Changes to a minibinder against a DUF7344 domain-containing protein

The target is a DUF7344 domain-containing protein from Halobacteriales.

Target sequence: MVADIRSDDRRRRALARLAETERALPVSDLARQVAATERDEGVDDVPTDAVDTVRRDLFETHLPKLTATEVVDYDSQVGTVELATDDERLFADNGS

Starting binder sequence: PSLPERIFEVVKEVFEELKKRKLLEFVFGPENLHIAKNFERVMYNDMKLFEKAMKEGDEEKANNVLTFLVYMILGTLREIEKKRNQ

A model of the two together, with the target as the first chain:
Amino acid sequence: MVADIRSDDRRRRALARLAETERALPVSDLARQVAATERDEGVDDVPTDAVDTVRRDLFETHLPKLTATEVVDYDSQVGTVELATDDERLFADNGS
Amino acid sequence: PSLPERIFEVVKEVFEELKKRKLLEFVFGPENLHIAKNFERVMYNDMKLFEKAMKEGDEEKANNVLTFLVYMILGTLREIEKKRNQ
């Protein structure tokens, strides 16, 4: 599971962005930033369809795993996500 | 019942069926049963949040919570389908 979490490029990009922000980020904003990175475009230049595609993929494919593993905390009432864990399985080189 | 309440009943029905058939354990694998349990805890917590938002008449929060519950279920169904095709 930990290796599976680390194996997906989109998932790694989303987690890196959350680590940089260090606070809750609307999932739509996260999706926009991930889409911008994937397309090598400015965030303001990403088409809405591209953002929606990444957002849907984050919700359907990645949030279930990331939430279930407590890697992120998703606040479904307001639609924000943030890093929620120092789960040592994600940090396996930590000597545990 | 309202449309959000009807959707919520379907979400509950699908989730209970996933549990009965041990499909969460299938999706996450036998070495990750703790993840399947955490998935269940998240689902139950957000189901309570939906019910609370509906009781309070807060349609925006209720719809946001319901949308997440729907995506959790749809994502799981997609993973089941992928794993069966392996």

All structures and effects here come from comparing computed models of the complex, and none is measured.

Binder Ala53, in helix 3, has no steady contact with the target. Does p.Ala53Asp reduce predicted binding?

Result: No, it increases it, and this mutant becomes the current lead. Asp53 hydrogen-bonds to target Gln77, and binder Asn38 gains a hydrogen bond to the backbone of target Thr67. The carboxylate probably helps by offering the glutamine's amide an acceptor that alanine lacks.

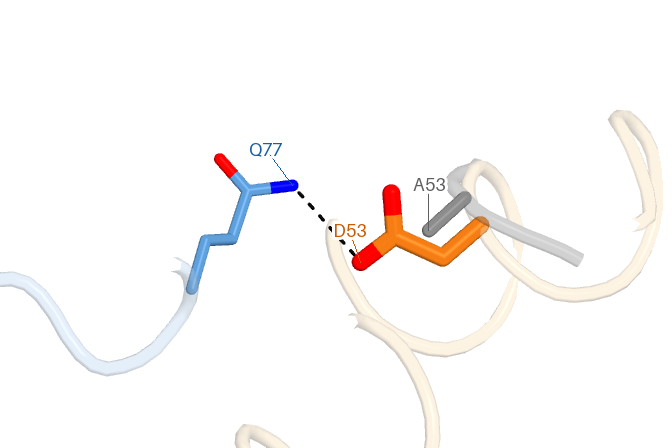
The change p.Ala53Asp beside target Gln77, with the old side chain gray, the new one orange and the target residue blue. Throughout, dashed lines are the polar contacts of just the one model drawn; the discussion ignores those that don't recur across predictions.

Binder Phe68, in helix 4, rests against target Phe59, Thr67, Tyr74 and Ser76. Does p.Phe68Trp compromise modelled recognition of the target?

Result: No, recognition improves, and the change joins the current lead. Trp68 keeps those partners and adds target Leu63 and Pro64. Binder Val65 gains a backbone hydrogen bond with target Ser76, while binder Asn38 loses its bond to target Thr67. The larger ring likely covers this mostly nonpolar patch more fully.

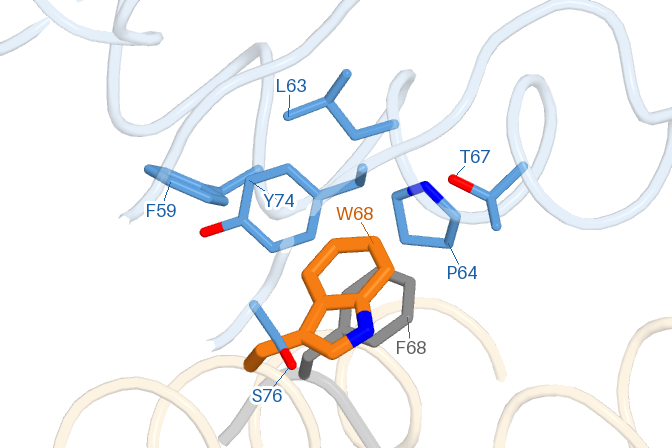
The change p.Phe68Trp among target Phe59, Leu63, Pro64, Thr67, Tyr74 and Ser76.

Binder Lys61, in helix 4, lies against target Gln77. Does the p.Lys61Arg mutant retain less predicted affinity than the current lead?

Result: No, it retains about the same, so Lys61 stays. Arginine meets the same glutamine, suggesting that either long, positive side chain serves.

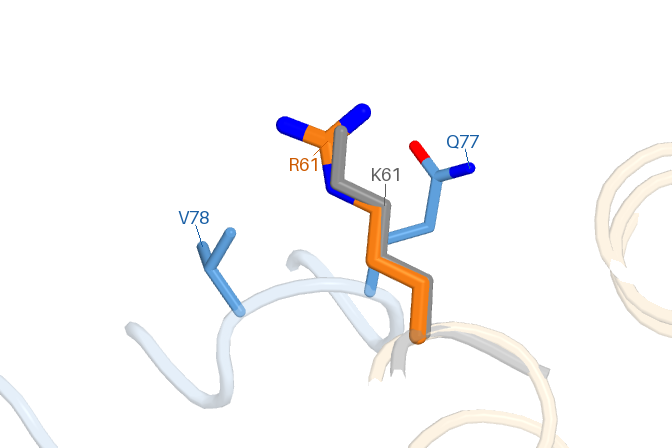
The change p.Lys61Arg with target Gln77 and Val78.

Binder Asn64, in helix 4, touches target Gln77 and hydrogen-bonds to its backbone. Does p.Asn64Gly reduce predicted binding?

Result: No, binding holds, and the current lead is unchanged. Glycine gives up those contacts and only grazes target Ser76, so the asparagine's bond appears to add little.

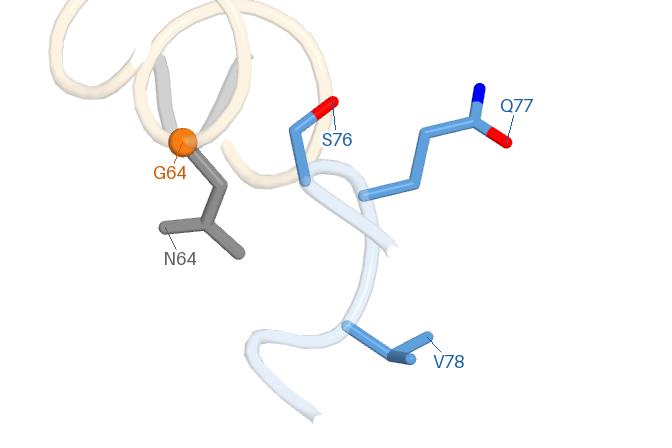
The change p.Asn64Gly near target Ser76, Gln77 and Val78.

Binder Trp68 spans target Phe59, Leu63, Pro64, Thr67, Tyr74 and Ser76. Does p.Trp68Tyr compromise recognition in the model?

Result: Yes, recognition is compromised, and Trp68 stays. Tyrosine hydrogen-bonds to target Thr67 but no longer reaches Pro64, and binder Val42 loses its contact with target Thr67. The new polar bond seems not to repay the lost packing.

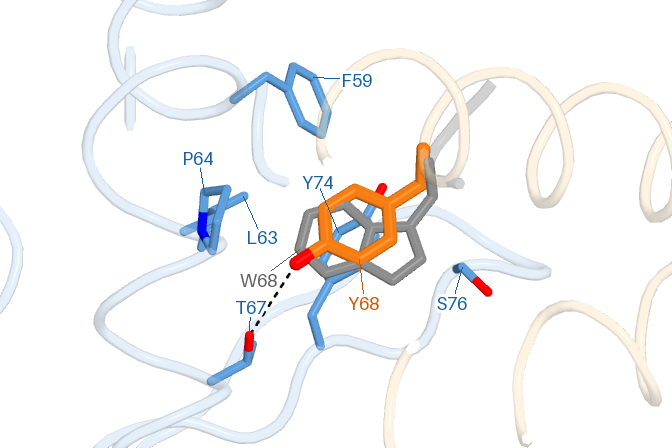
The change p.Trp68Tyr among target Phe59, Leu63, Pro64, Thr67, Tyr74 and Ser76.

Binder Asp46, in helix 3, hydrogen-bonds to target Ser76. Does the p.Asp46Thr mutant retain less computed affinity than the current lead?

Result: Yes, it retains far less and is set aside. Threonine hardly reaches the serine, and binder Trp68 loses contact with target Thr67. A side chain that branches so near the backbone probably cannot place its oxygen where aspartate does.

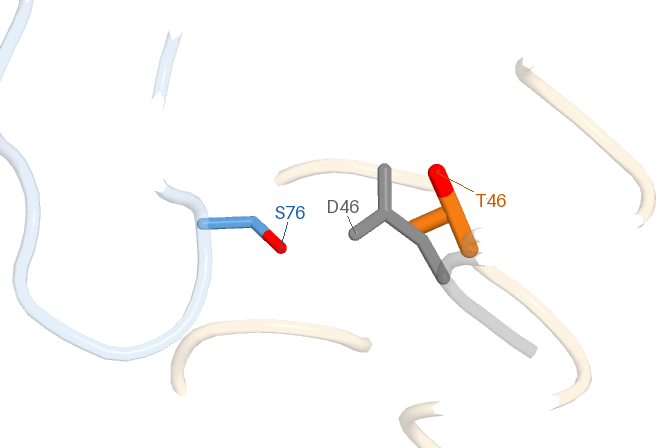
The change p.Asp46Thr beside target Ser76.

Binder Trp68 lays its rings over the patch that includes target Phe59, Leu63 and Tyr74. Does p.Trp68Gln reduce predicted binding?

Result: Yes, it reduces it greatly, so tryptophan is kept. Glutamine contacts only target Tyr74. Binder Asn64 also lets go of target Gln77, and binder Val65 loses its backbone bond with target Ser76, which suggests that a flexible polar residue here unsettles the neighbouring interface too.

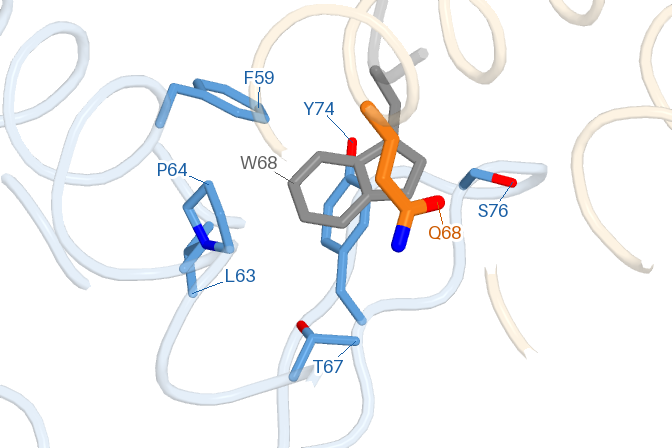
The change p.Trp68Gln among target Phe59, Leu63, Pro64, Thr67, Tyr74 and Ser76.

Binder Asp53 forms a hydrogen bond with target Gln77. Does p.Asp53Leu compromise modelled recognition?

Result: Yes, recognition is severely compromised, and Asp53 remains. Leucine presses against the glutamine, but its side chain cannot hydrogen-bond. Polar pairing seems to matter more here than simply filling the space.

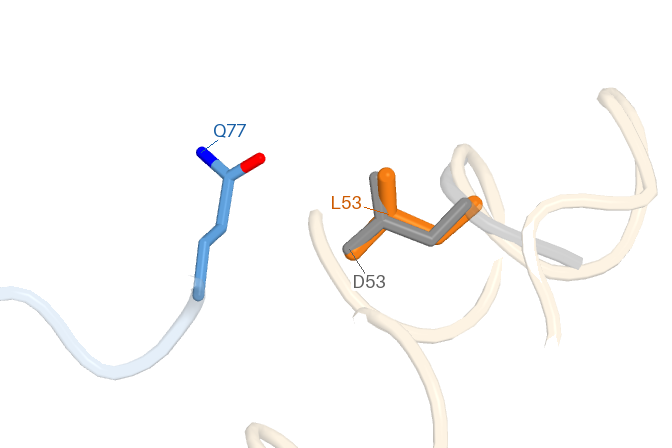
The change p.Asp53Leu beside target Gln77.

That same binder Asp53 reaches target Gln77 from within helix 3. Does the p.Asp53Pro mutant retain less predicted affinity than the current lead?

Result: Yes, it retains much less and is dropped. Proline only brushes the glutamine. As with leucine, the missing hydrogen bond is a likely cause, and proline may also distort the helix.

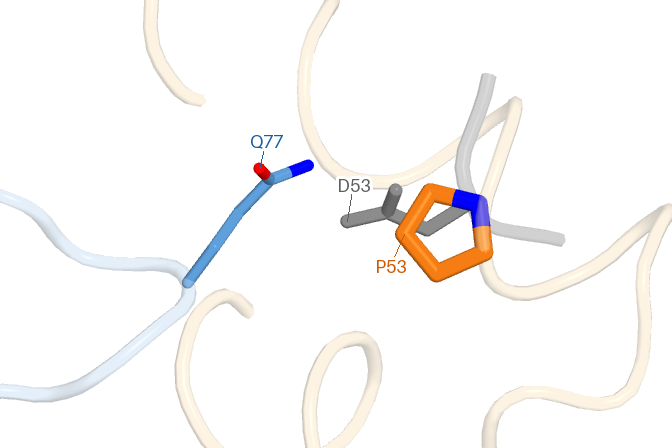
The change p.Asp53Pro beside target Gln77.

Binder Gly75, in helix 4, makes only glancing contact with target Glu60. Does p.Gly75Lys reduce computed binding?

Result: No, binding holds, and the current lead stands. Lysine meets target Pro64, and binder Thr67 meets target Phe59. However, binder Arg78 loses its salt bridge to target Glu60, and binder Val65 its backbone bond with target Ser76, so gains and losses may cancel.

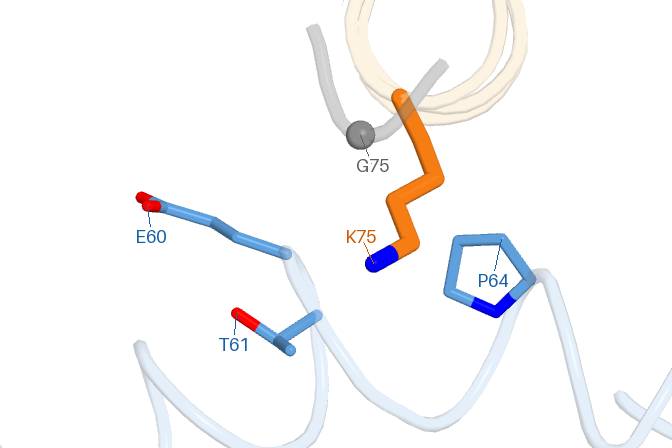
The change p.Gly75Lys near target Glu60, Thr61 and Pro64.

Binder Asp46 offers its carboxylate to target Ser76 in a hydrogen bond. Does p.Asp46Lys compromise predicted recognition?

Result: Yes, recognition is badly compromised, and Asp46 stays. The model cannot place this mutant reliably on the target, so its contacts cannot be read. A longer side chain of opposite charge presumably cannot reproduce the aspartate's bond.

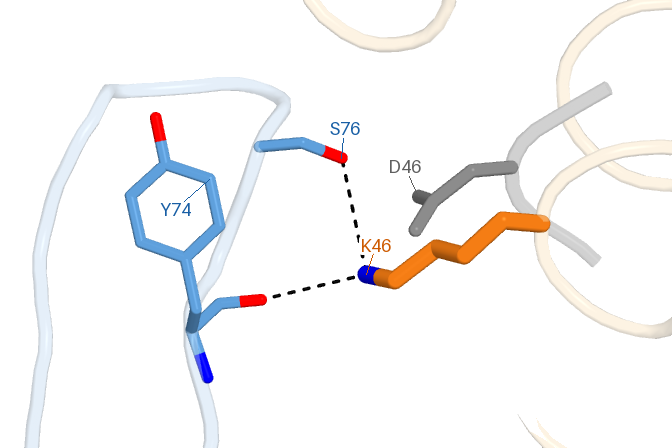
The change p.Asp46Lys with target Tyr74 and Ser76.

Binder Gly75, having no side chain, scarcely meets target Glu60. Does the p.Gly75Trp mutant retain less predicted affinity than the current lead?

Result: No, it holds more and becomes the current lead. Trp75 hydrogen-bonds to the backbone of target Thr61 and lies against Thr61, Pro64 and Lys65. The indole provides both a broad face and a hydrogen-bond donor, which apparently outweigh the loss of the salt bridge from binder Arg78 to target Glu60.

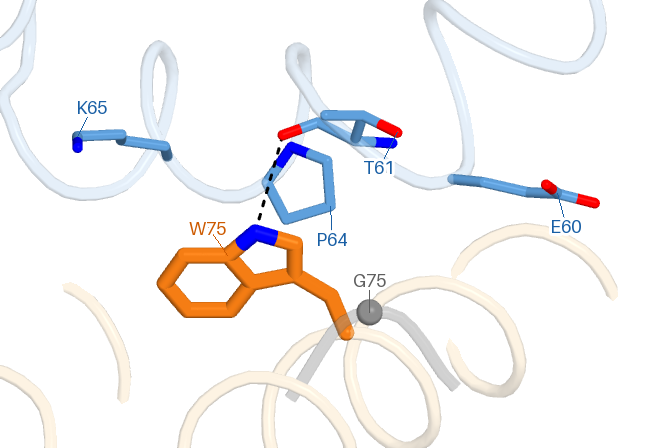
The change p.Gly75Trp near target Glu60, Thr61, Pro64 and Lys65.

Binder Ile35, in helix 3, contacts target Met1, Ala68 and Thr69. Does p.Ile35Val reduce modelled binding?

Result: No, binding holds, and Ile35 is retained. Valine keeps target Ala68 and Thr69, while binder Asn32 picks up target Met1, perhaps making up for the shorter side chain.

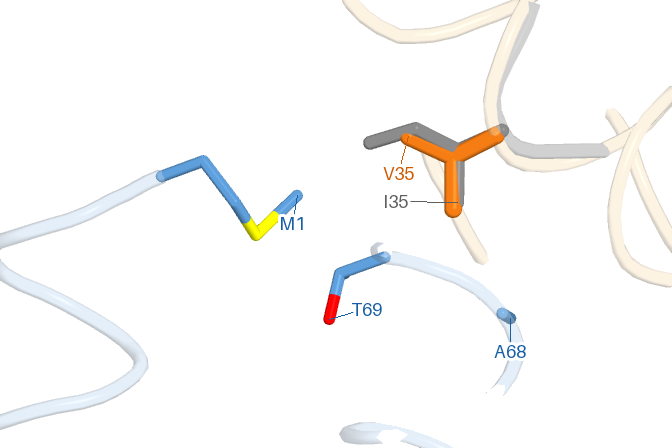
The change p.Ile35Val with target Met1, Ala68 and Thr69.

Binder Arg78, in helix 4, now only skims target Glu60. Does p.Arg78Lys compromise predicted recognition?

Result: No, recognition is essentially unaffected, and Arg78 stays. Lysine makes only faint contact with target Glu60 and Thr61. With the salt bridge already gone, there is probably little to lose.

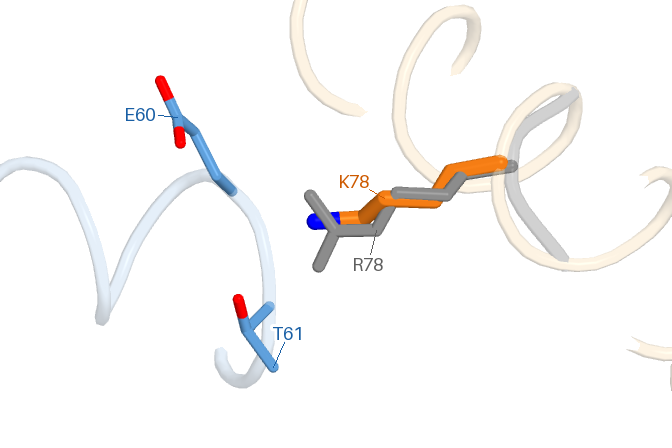
The change p.Arg78Lys near target Glu60 and Thr61.

Binder Trp68 still covers target Phe59, Leu63, Pro64, Thr67, Tyr74 and Ser76. Does the p.Trp68Val mutant retain less expected affinity than the current lead?

Result: Yes, it retains far less and is discarded. Valine keeps only target Tyr74 and Ser76. It seems too small to reach the target helix, and a new contact between binder Met72 and target Pro64 does not make up the difference.

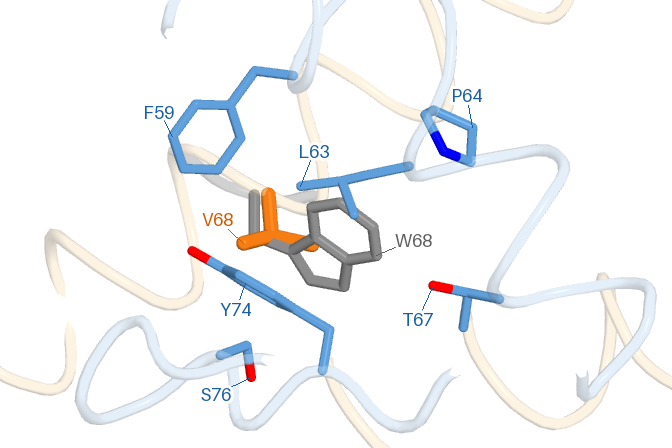
The change p.Trp68Val among target Phe59, Leu63, Pro64, Thr67, Tyr74 and Ser76.

Binder Tyr71, in helix 4, leans on target Phe59 and Glu60. Does p.Tyr71Phe reduce predicted binding?

Result: No, binding holds, leaving the current lead in place. Phenylalanine keeps both partners, and binder Arg78 settles against target Glu60. The tyrosine hydroxyl appears dispensable.

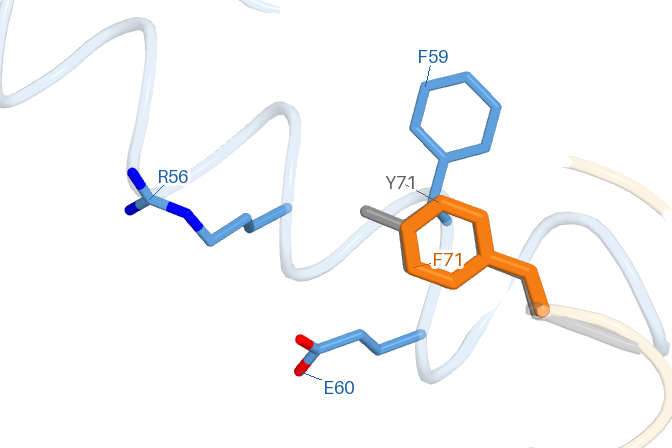
The change p.Tyr71Phe with target Arg56, Phe59 and Glu60.

Binder Tyr71 presents an uncharged aromatic side chain to target Phe59 and Glu60. Does p.Tyr71Glu compromise modelled recognition?

Result: No, recognition is about the same, and Tyr71 remains. Glutamate touches both partners, although it brings its negative charge close to that of target Glu60. Binder Thr67 gains contact with target Phe59, which may compensate, but the contacts do not fully explain this tolerance.

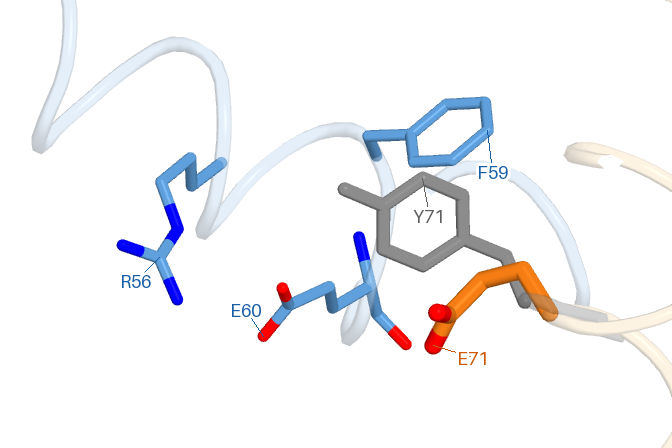
The change p.Tyr71Glu with target Arg56, Phe59 and Glu60.

Binder Met72, in helix 4, is in marginal contact with target Pro64. Does the p.Met72Thr mutant retain less predicted affinity than the current lead?

Result: Yes, it retains less, so Met72 stays. Threonine has no steady target contact, and binder Val42 parts from target Thr67. So light a direct contact hardly explains the loss; methionine may support nearby side chains, or threonine may suit the helix less well.

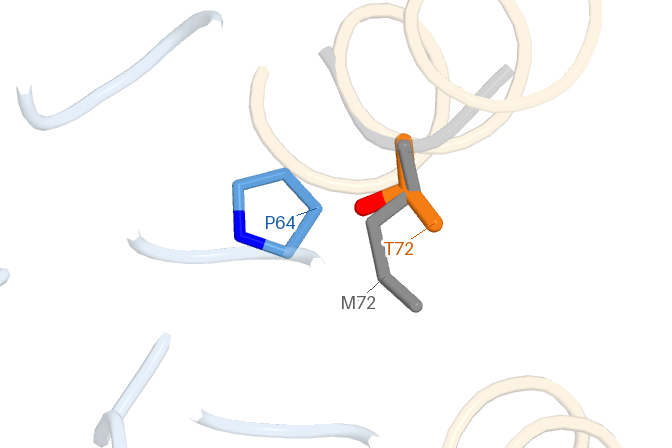
The change p.Met72Thr beside target Pro64.

The best design overall carries p.Ala53Asp, p.Phe68Trp and p.Gly75Trp. It is predicted to bind far better than the starting binder, and its interface is modelled with confidence.

Final binder sequence: PSLPERIFEVVKEVFEELKKRKLLEFVFGPENLHIAKNFERVMYNDMKLFEKDMKEGDEEKANNVLTWLVYMILWTLREIEKKRNQ

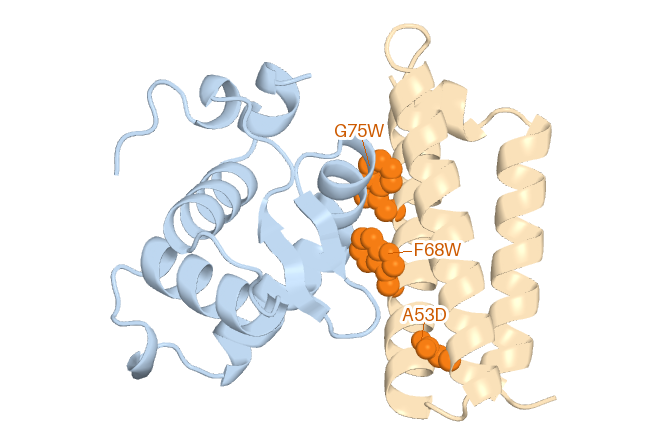
The whole final complex, with the target pale blue, the binder pale orange and the side chains that differ from the start as orange spheres.

Against this target, the predictions favor large aromatic side chains at two positions on binder helix 4. Tryptophan at 68 covers the patch around target Phe59, Leu63, Pro64 and Tyr74, while tryptophan at 75 lies over target Pro64 and Lys65 and bonds to the backbone of Thr61. On binder helix 3 they favor short hydrogen-bond acceptors, with Asp46 facing target Ser76 and Asp53 facing target Gln77.

Binder positions 35, 61, 64, 71 and 78 tolerate the changes tried, without predicted gain. The predictions argue against shrinking binder Trp68, above all to a nonaromatic residue, against trading Met72 for threonine, and against replacing Asp46 or Asp53 with a residue that gives up the hydrogen bond.